# Side-chain edits in a minibinder against UPF0102 protein C5B51_29685

A surface that mixes exposed hydrocarbon with many arginines poses a double problem: a partner must cover the nonpolar patches while accommodating long, positively charged side chains that prefer to stay hydrated. The chosen site on UPF0102 protein C5B51_29685, from Terriglobia, presented such a surface to a helical binder of 82 residues. All structures and changes in binding were computational predictions, and none was checked by measurement.

Target sequence, possibly a single domain of the protein: MIGLVYRAADALRRRRLAADHGRWGEDLAHRYLRKHGCTVVARRYRPNSGGGEIDVIAWQGKTLIFVEVKTRATAEFGAPERAVDVEKQQHLTRAGRDYARRASIDWGQVRFDIVSIVLEKPVRIEWIQDAFRPAFGAGSGYTAGHPSQ

Starting binder: SEKKEELEKLREYLKDLLLDILNDALNKDGDPKKGFKVMIEANKDLTFKELKKMAEKYAKEFGNPDLKELAKIVQMAIKVEN

The two are predicted to dock like this:
């Protein structure tokens, strides 16, 4: 009975989410990206050198996306979060370069995205692709959209 | 057929659950090269038998009770598949 397998799997999934409410936004983003054709390869990636944390790393075709997940309880706090401030951009860029280097992924294949989630009924999800490009000042010698080699 | 399509949807759901549990376990391990390789392998178009094998392998490697429970759930799906 397929229904019994679903019920057992749902029970396991719900227990995991209940144990860590901070994961709800990331779980929603993970499932949303997979439903829209992405392959998630990491969550909460922290470079060994320290610095920022990347919420989700995924492939969209041949593009590796580094995703910042922004979750809010309601939309009452004003405009949706569609931008990442310069300091956060620098942290994400450093973490993304570390991941790409360690995983032997060409930096020319990367993109930085935002998944914005408002926890209302129904849940509202917006995927902002190419939310920012790595700053030259942070890395020098890198050109957005063009690999250095 | 409708039954074949239902089994394919179930397999994808169980794969998603495997990916979620594996990602948490790999983050605690702290080795991104290992994590990258494992997640690529888990994202392949795996049969129920291959999903079970992966869940069992990493349940043992990480001492992870959720992976052990998932392996039992996938075994239930194998029995339904016939």
């Amino acid at each position: 009975m397929i229904g019994l397998v679903y019920r057992a799997a749902d029970a396991l999934r719900r227990r995991r989410l209940a144990a860590d409410h901070g994961r709800w936004g990331e779980d929603l983003a993970h499932r949303y990206l997979r439903k829209h054709g992405c392959t998630v390869v990491a969550r909460r990636y922290r470079p060994n050198s320290g610095g920022g944390e990347i919420d989700v790393i995924a492939w969209q075709g041949k593009t590796l996306i580094f995703v910042e997940v922004k979750t809010r309880a309601t939309a009452e706090f004003g405009a949706p979060e569609r931008a990442v401030d310069v300091e956060k951009q620098q942290h994400l860029t450093r973490a993304g370069r570390d991941y790409a280097r360690r995983a032997s992924i060409d930096w020319g294949q990367v993109r930085f995205d935002i998944v914005s989630i408002v926890l209302e009924k129904p849940v509202r999800i917006e995927w902002i692709q190419d939310a920012f490009r790595p700053a030259f000042g942070a890395g020098s010698g890198y050109t957005a959209g063009h690999p250095s080699q | 057929s409708e039954k074949k399509e239902e089994l394919e949807k179930l397999r994808e759901y169980l794969k998603d659950l495997l990916l979620d549990i594996l990602n948490d376990a790999l983050n605690k391990d702290g080795d991104p090269k290992k994590g990258f390789k494992v997640m690529i392998e888990a994202n392949k178009d795996l049969t129920f038998k291959e999903l079970k094998k992966m869940a069992e392998k990493y349940a043992k490697e990480f001492g992870n009770p959720d992976l052990k429970e998932l392996a039992k759930i996938v075994q239930m799906a194998i029995k339904v598949e016939n």

Each mutant was built on, and compared with, the parent sequence, meaning the best design up to that point. All edits were in the binder.

## 1. p.Tyr13Val, p.Ile21Glu and p.Met39Trp

For these edits, the predicted direction of binding was steeply downward. Binder Tyr13 had rested against target Tyr6, Ala9 and Arg13, hydrogen bonding to Asp10 and Arg13. Binder Ile21 had touched target Arg16, and binder Met39 target Val41. The mutant could not be placed reliably on the target. Valine lacks tyrosine's reach and hydroxyl, glutamate adds charge and tryptophan adds bulk, but their effects were not separable.

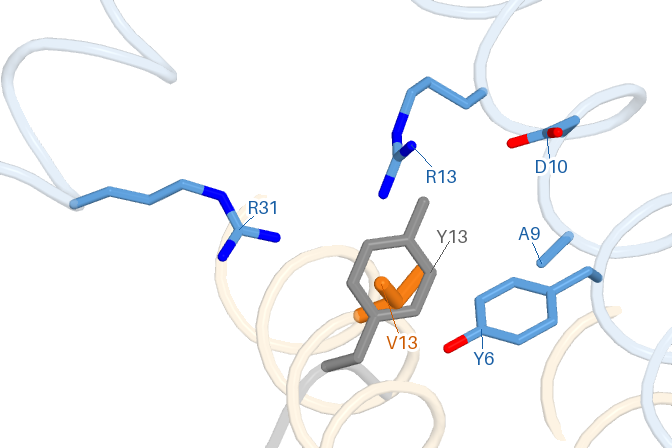
The p.Tyr13Val edit near target Tyr6, Ala9, Asp10 and Arg13, with the old side chain gray, the new one orange and target residues blue. Dashes in these pictures mark polar contacts in a single prediction; only those that persist from model to model count as bonds in the text.

## 2. p.Asp16Arg, p.Leu17Phe and p.Ile21Phe

The model expected binding to fall sharply. Binder Asp16 had formed a salt bridge with target Arg34, Leu17 had fitted against target Ala9, Leu12 and Arg13, and Ile21 against target Arg16. No dependable bound arrangement emerged. Charge reversal beside Arg34 and crowding by the new rings were both plausible causes.

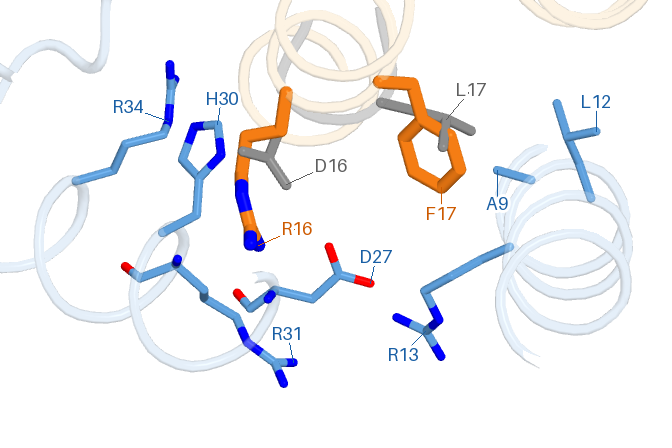
The p.Leu17Phe and p.Asp16Arg edits with target Ala9, Leu12, Arg13, Arg31 and Arg34.

## 3. p.Asn23Arg, p.Lys33Tyr and p.Glu69Ser

With these edits in place, predicted binding dropped greatly. Binder Asn23 had hydrogen bonded to the backbone of target Arg43, Lys33 had grazed target Arg102, and Glu69 had contacted target Leu12 while pairing with Arg15. The mutant's position on the target was again uncertain. Adding a cation beside one arginine and removing an anion from another may have contributed.

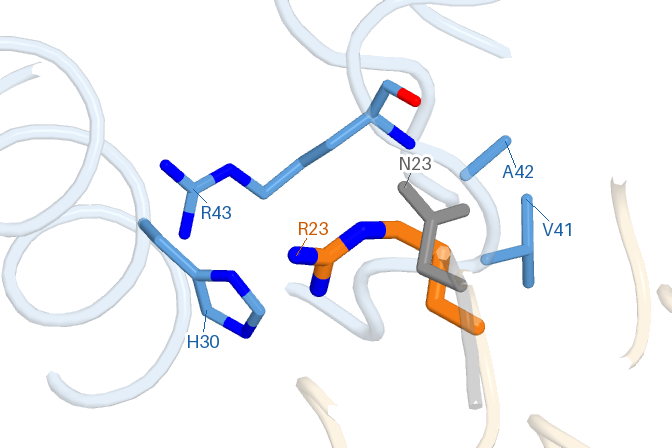
The p.Asn23Arg edit with target His30, Val41, Ala42 and Arg43.

## 4. p.Ile40Lys

On assessment, p.Ile40Lys seemed to help predicted binding. Neither isoleucine nor lysine at this position in the binder's second helix touched the target consistently. Elsewhere, binder Glu12 gained a salt bridge with target Arg34, Gly30 a backbone hydrogen bond to target Arg102, and Pro32 contact with target Tyr99. Binder Phe36 lost contact with target Tyr99 and Ala103. The benefit was presumably indirect, perhaps a resettling of the helix once a nonpolar side chain became charged. This mutant became the parent sequence.

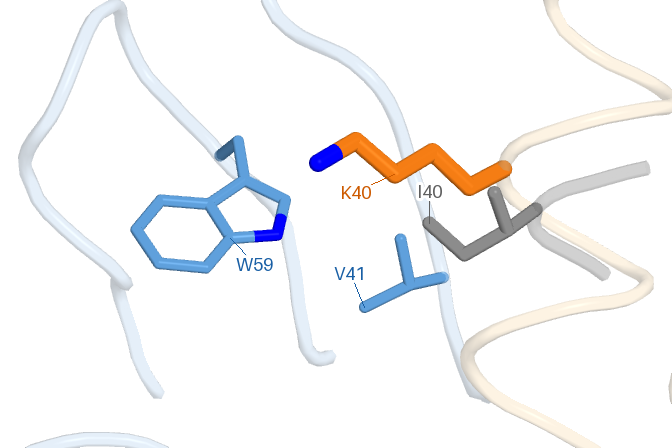
The p.Ile40Lys edit with target Val41 and Trp59.

## 5. p.Glu6Gln, p.Leu14Phe and p.Phe36Gln

These edits were flagged as a possible gain in computed affinity. In the binder's first helix, Glu6 and Leu14 had made only marginal contact. Gln6 now lay against target Ile2, with a backbone hydrogen bond to target Tyr6, and the larger Phe14 covered target Val5 and Ala9.

In the second helix, Phe36 had met target Val41, Trp59 and Ile105. Gln36 gave up Ile105, kept the others and hydrogen bonded to target Trp59 and Tyr99, aromatic residues whose polar groups an amide can satisfy. Nearby, binder Pro32 and Lys33 gained contact with target Ala103, while Tyr13, Leu17 and Met76 lost contact with target Tyr6, Leu12 and Ala8, respectively. Fuller nonpolar coverage and the new hydrogen bonds could both have helped, but no edit was isolated. All three were carried forward alongside Lys40.

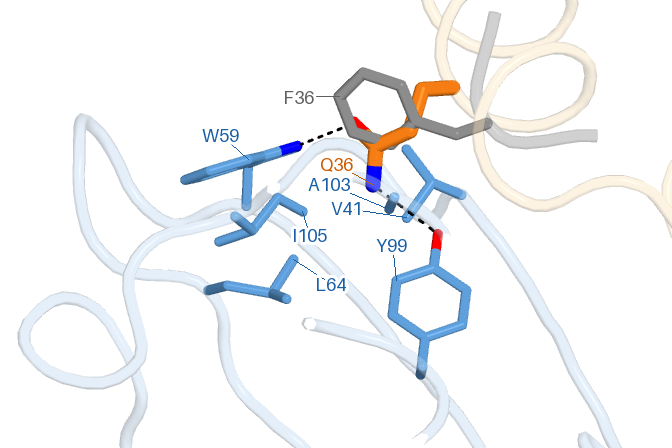
The p.Phe36Gln edit with target Val41, Trp59, Tyr99 and Ile105.

## 6. p.Asp16Glu

The computed verdict on p.Asp16Glu was neutral for binding. Binder Asp16 had touched target Arg31 and paired with Arg34, whereas the longer glutamate formed salt bridges with both. Exposed ion pairs compete with water, which may explain why the addition brought no evident benefit. The parent sequence was retained.

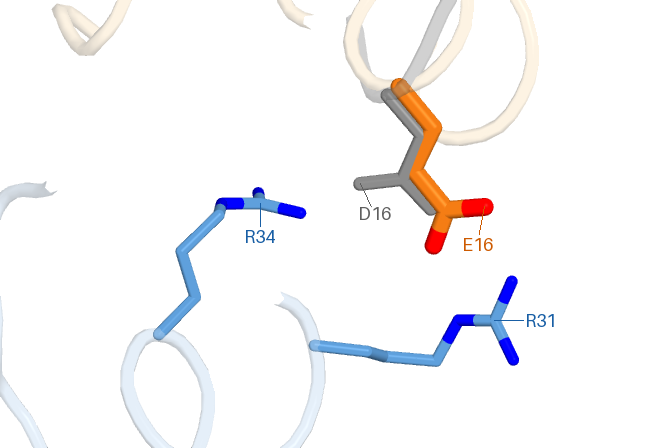
The p.Asp16Glu edit with target Arg31 and Arg34.

## 7. p.Met39Tyr

The predicted direction for p.Met39Tyr was strongly downward. Like methionine, tyrosine contacted Val41 on a target strand, and binder Tyr13 and Leu17 even regained target Tyr6 and Leu12. The contacts therefore did not explain the loss. A rigid ring may fit here less well than a flexible chain, an inference also compatible with the tryptophan in mutant 1.

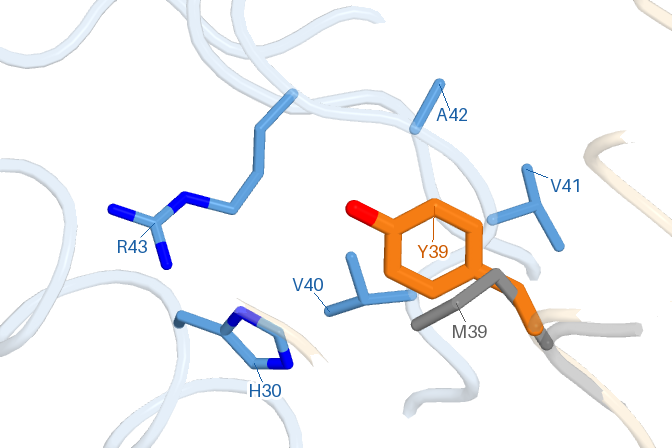
The p.Met39Tyr edit with target His30, Val40, Val41 and Ala42.

## 8. p.Asn27Asp

For p.Asn27Asp, the model expected binding to hold. Binder Asn27 had hydrogen bonded to the backbone of target Arg44; aspartate merely touched that residue and formed no salt bridge. Binder Gln6 also lost its backbone hydrogen bond to target Tyr6. Neither bond appeared essential, and the edit was not kept.

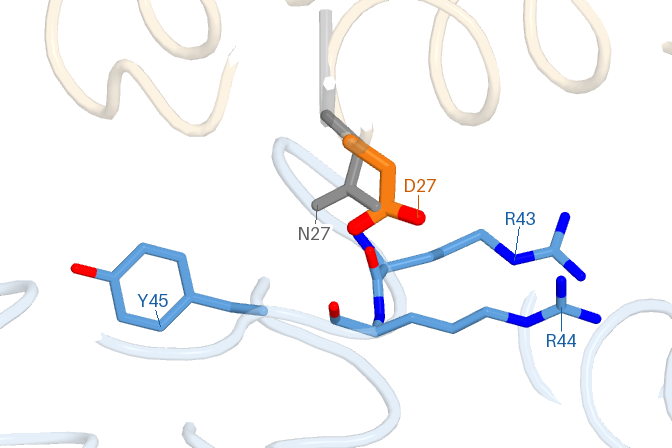
The p.Asn27Asp edit with target Arg43, Arg44 and Tyr45.

## 9. p.Asp16Glu, p.Leu19Met and p.Asn43Gln

With these edits in place, predicted binding stayed about level. Binder Glu16 paired with target Arg31 instead of Arg34, against which Met19 lay as leucine had. Binder Gln43 kept asparagine's contact with target Thr39 and added a hydrogen bond to the backbone of target Val40. However, binder Phe14 lost target Ala9, and Asp20 its salt bridge with target Arg43. Gains and losses may have cancelled, and the parent sequence stood.

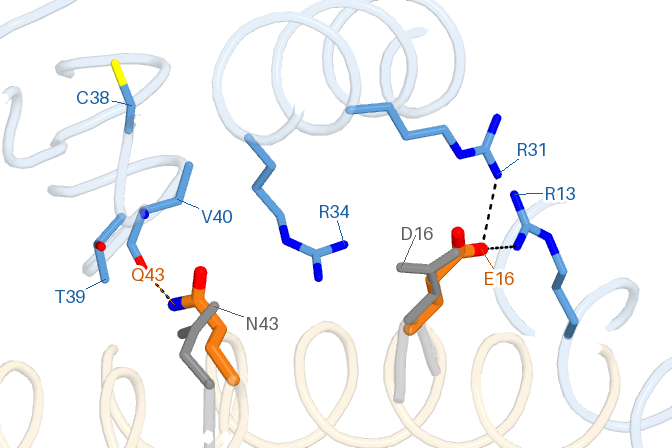
The p.Asn43Gln and p.Asp16Glu edits with target Arg31, Arg34, Thr39 and Val40.

## 10. p.Tyr13Trp, p.Asp24Asn and p.Met76Arg

This combination appeared to hurt predicted binding. Binder Trp13 touched target Tyr6 and Asp10, but lacked tyrosine's hydrogen bond to Asp10 and its contacts with Ala9 and Arg13. Neutralizing binder Asp24 removed salt bridges with target Arg16 and Arg23. Binder Arg76 only brushed target Val5, which methionine had covered. Each edit weakened a different kind of contact, so any could have contributed, and none was kept.

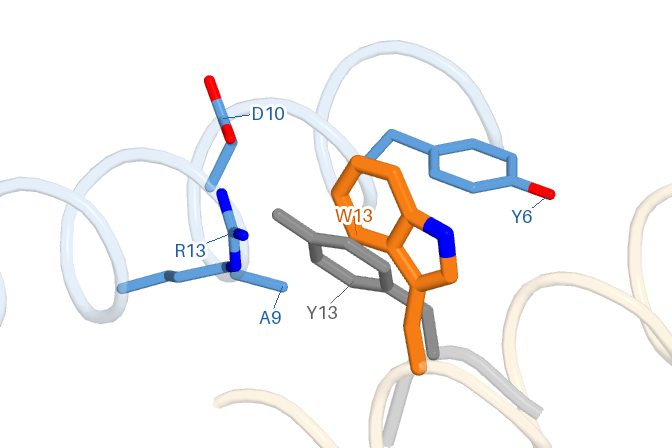
The p.Tyr13Trp edit with target Tyr6, Ala9, Asp10 and Arg13.

## 11. p.Ala77Gln

The p.Ala77Gln edit registered as probably inconsequential for computed affinity. Alanine in the binder's fourth helix had scarcely reached target Val5, and glutamine only skimmed Ile2 and Val5, while binder Gln6 and Val80 lost contact with target Ile2. A longer polar chain seemingly offered these hydrocarbon side chains little, and alanine stayed.

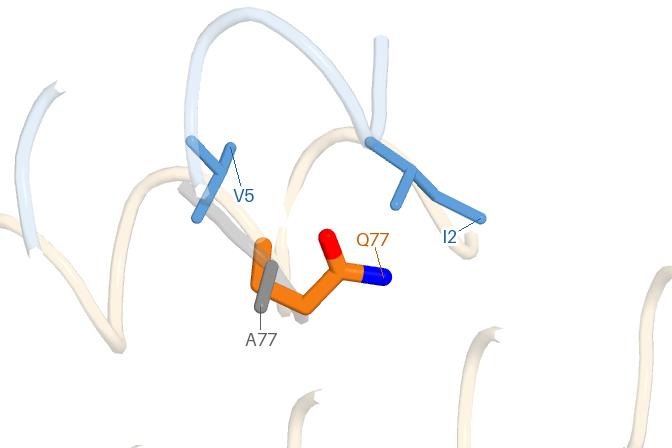
The p.Ala77Gln edit with target Ile2 and Val5.

## 12. p.Leu17Glu, p.Leu19Glu and p.Val80Leu

The computed verdict on these edits was destabilizing for binding. Binder Glu17 formed salt bridges with target Arg13, Arg16 and Arg31 but gave up leucine's contact with Ala9, which binder Phe14 also lost. Binder Glu19 replaced nonpolar contact with target Arg34 by a salt bridge and hydrogen bonded to target His30. Leu80, like valine, met target Met1 and Ile2. The new ion pairs may not have repaid the cost of dehydrating carboxylates and losing nonpolar coverage. The mutant was set aside.

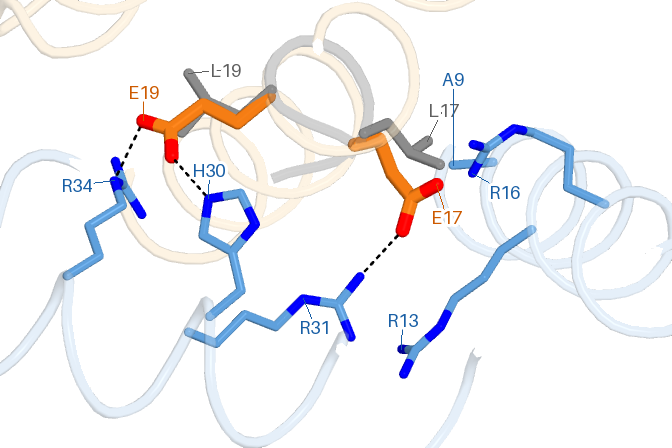
The p.Leu17Glu and p.Leu19Glu edits with target Ala9, Arg13, Arg16, His30, Arg31 and Arg34.

## 13. p.Asn27His

Predicted binding moved in no clear direction with p.Asn27His. Histidine preserved the hydrogen bond to the backbone of target Arg44 and also leaned against that residue. Elsewhere, binder Tyr13 lost contact with target Arg13, and Asp66 its salt bridge with target Arg15. As with aspartate, the position seemed tolerant, and asparagine was retained.

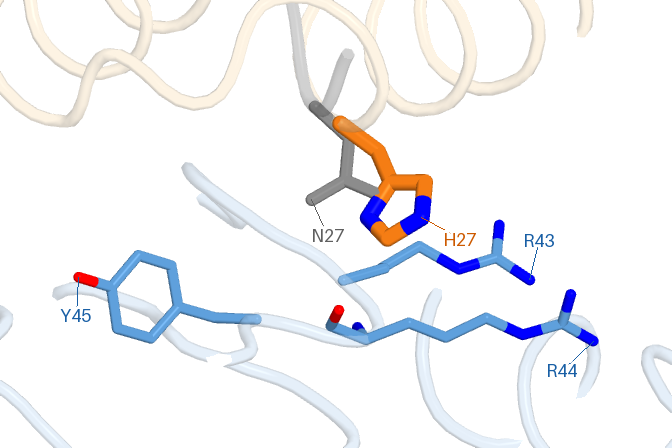
The p.Asn27His edit with target Arg43, Arg44 and Tyr45.

## 14. p.Glu69Asp

The model expected binding to remain much the same with p.Glu69Asp. The shorter acid in the binder's fourth helix kept the salt bridge with target Arg15 but no longer reached target Leu12. That nonpolar contact appeared dispensable, and the parent sequence was unchanged.

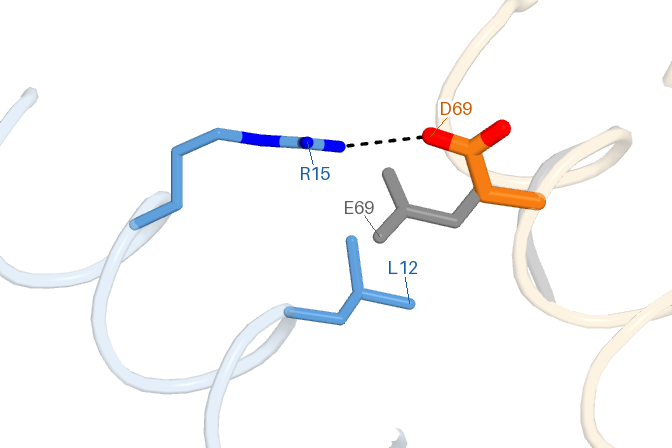
The p.Glu69Asp edit with target Leu12 and Arg15.

## 15. p.Lys9Leu

With p.Lys9Leu in place, computed binding stayed roughly level. Binder Lys9 had only grazed target Tyr6, and leucine found no lasting partner. Added hydrophobicity presumably had nothing to cover here, and the edit was not adopted.

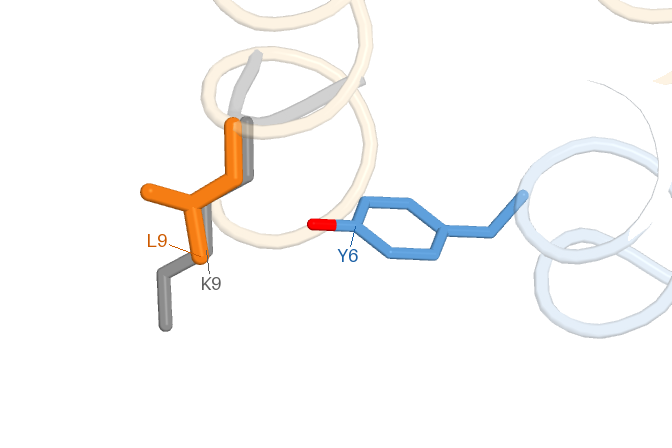
The p.Lys9Leu edit with target Tyr6.

## 16. p.Asp66Glu

In prediction, p.Asp66Glu seemed neutral for binding. Both acids contacted target Leu12 and paired with Arg16, but glutamate lost the salt bridge with Arg15, and binder Glu69 lost target Leu12. The preserved charge beside Arg16 may have sufficed. Aspartate was kept.

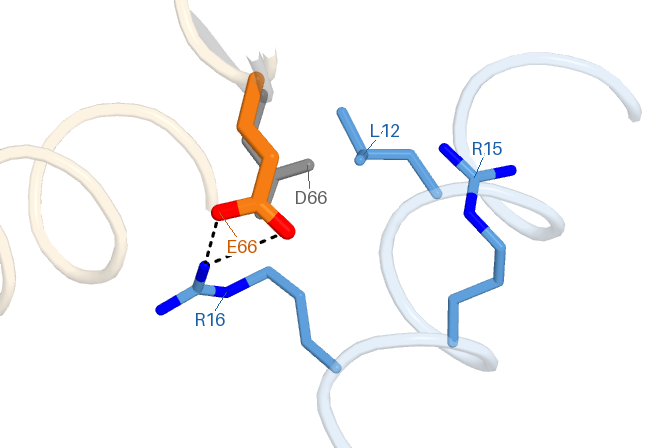
The p.Asp66Glu edit with target Leu12, Arg15 and Arg16.

## 17. p.Gln6Leu

The p.Gln6Leu edit was flagged as likely to leave modelled affinity about unchanged. Leucine reproduced glutamine's contact with target Ile2 and its backbone hydrogen bond to target Tyr6. Neither interaction requires a side-chain amide, which probably explained the tolerance. The edit was not carried forward.

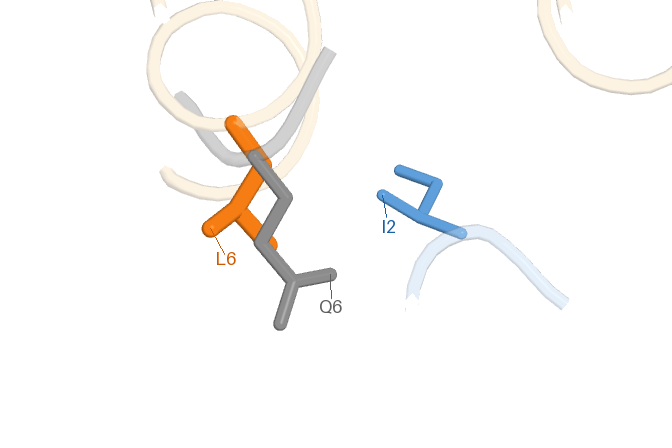
The p.Gln6Leu edit with target Ile2.

## Final design and preferences of the target

The best design was mutant 5, carrying p.Glu6Gln, p.Leu14Phe, p.Phe36Gln and p.Ile40Lys. Its interface was modelled with confidence, and it was predicted to bind far better than the starting binder.

Final binder: SEKKEQLEKLREYFKDLLLDILNDALNKDGDPKKGQKVMKEANKDLTFKELKKMAEKYAKEFGNPDLKELAKIVQMAIKVEN

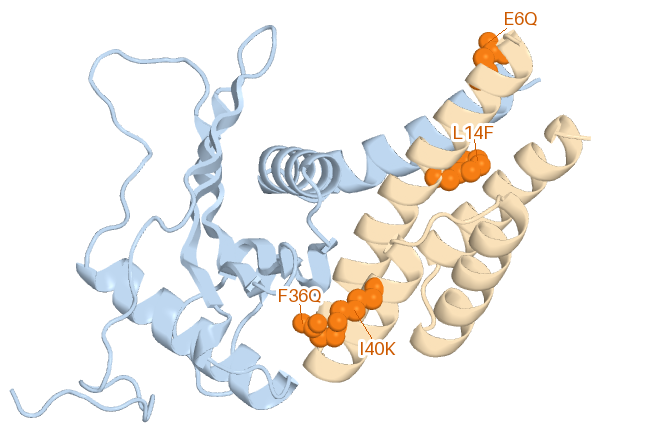
The whole final complex, with the target pale blue, the binder pale orange and side chains that differ from the start shown as orange spheres.

The predictions favored nonpolar coverage of the target's Met1 to Leu12 stretch by binder Leu7, Leu10, Phe14, Leu17, Ile73, Met76 and Val80, with Tyr13 hydrogen bonding to target Asp10. Acids at binder positions 12, 16, 20, 24, 66 and 69 met the target's arginines, and either acid length served at 16, 66 and 69. On the second helix, the favored arrangement placed Pro32 against target Tyr45, Tyr99, Arg102 and Ala103, an amide at 36 beside target Trp59 and Tyr99, flexible Met39 against target Val41, and lysine rather than isoleucine at 40. Binder positions 6, 9, 27 and 77 tolerated the edits tried singly.

The clearest feature to avoid was a large aromatic side chain at binder position 39. With less certainty, because the edits came in groups, the predictions also disfavored replacing Tyr13, placing arginine at 16, 23 or 76, removing the acid at 24 or 69, and exchanging the nonpolar residues at 17, 19 or 21 for glutamate. Despite the target's many arginines, additional salt bridges did not by themselves improve predicted binding.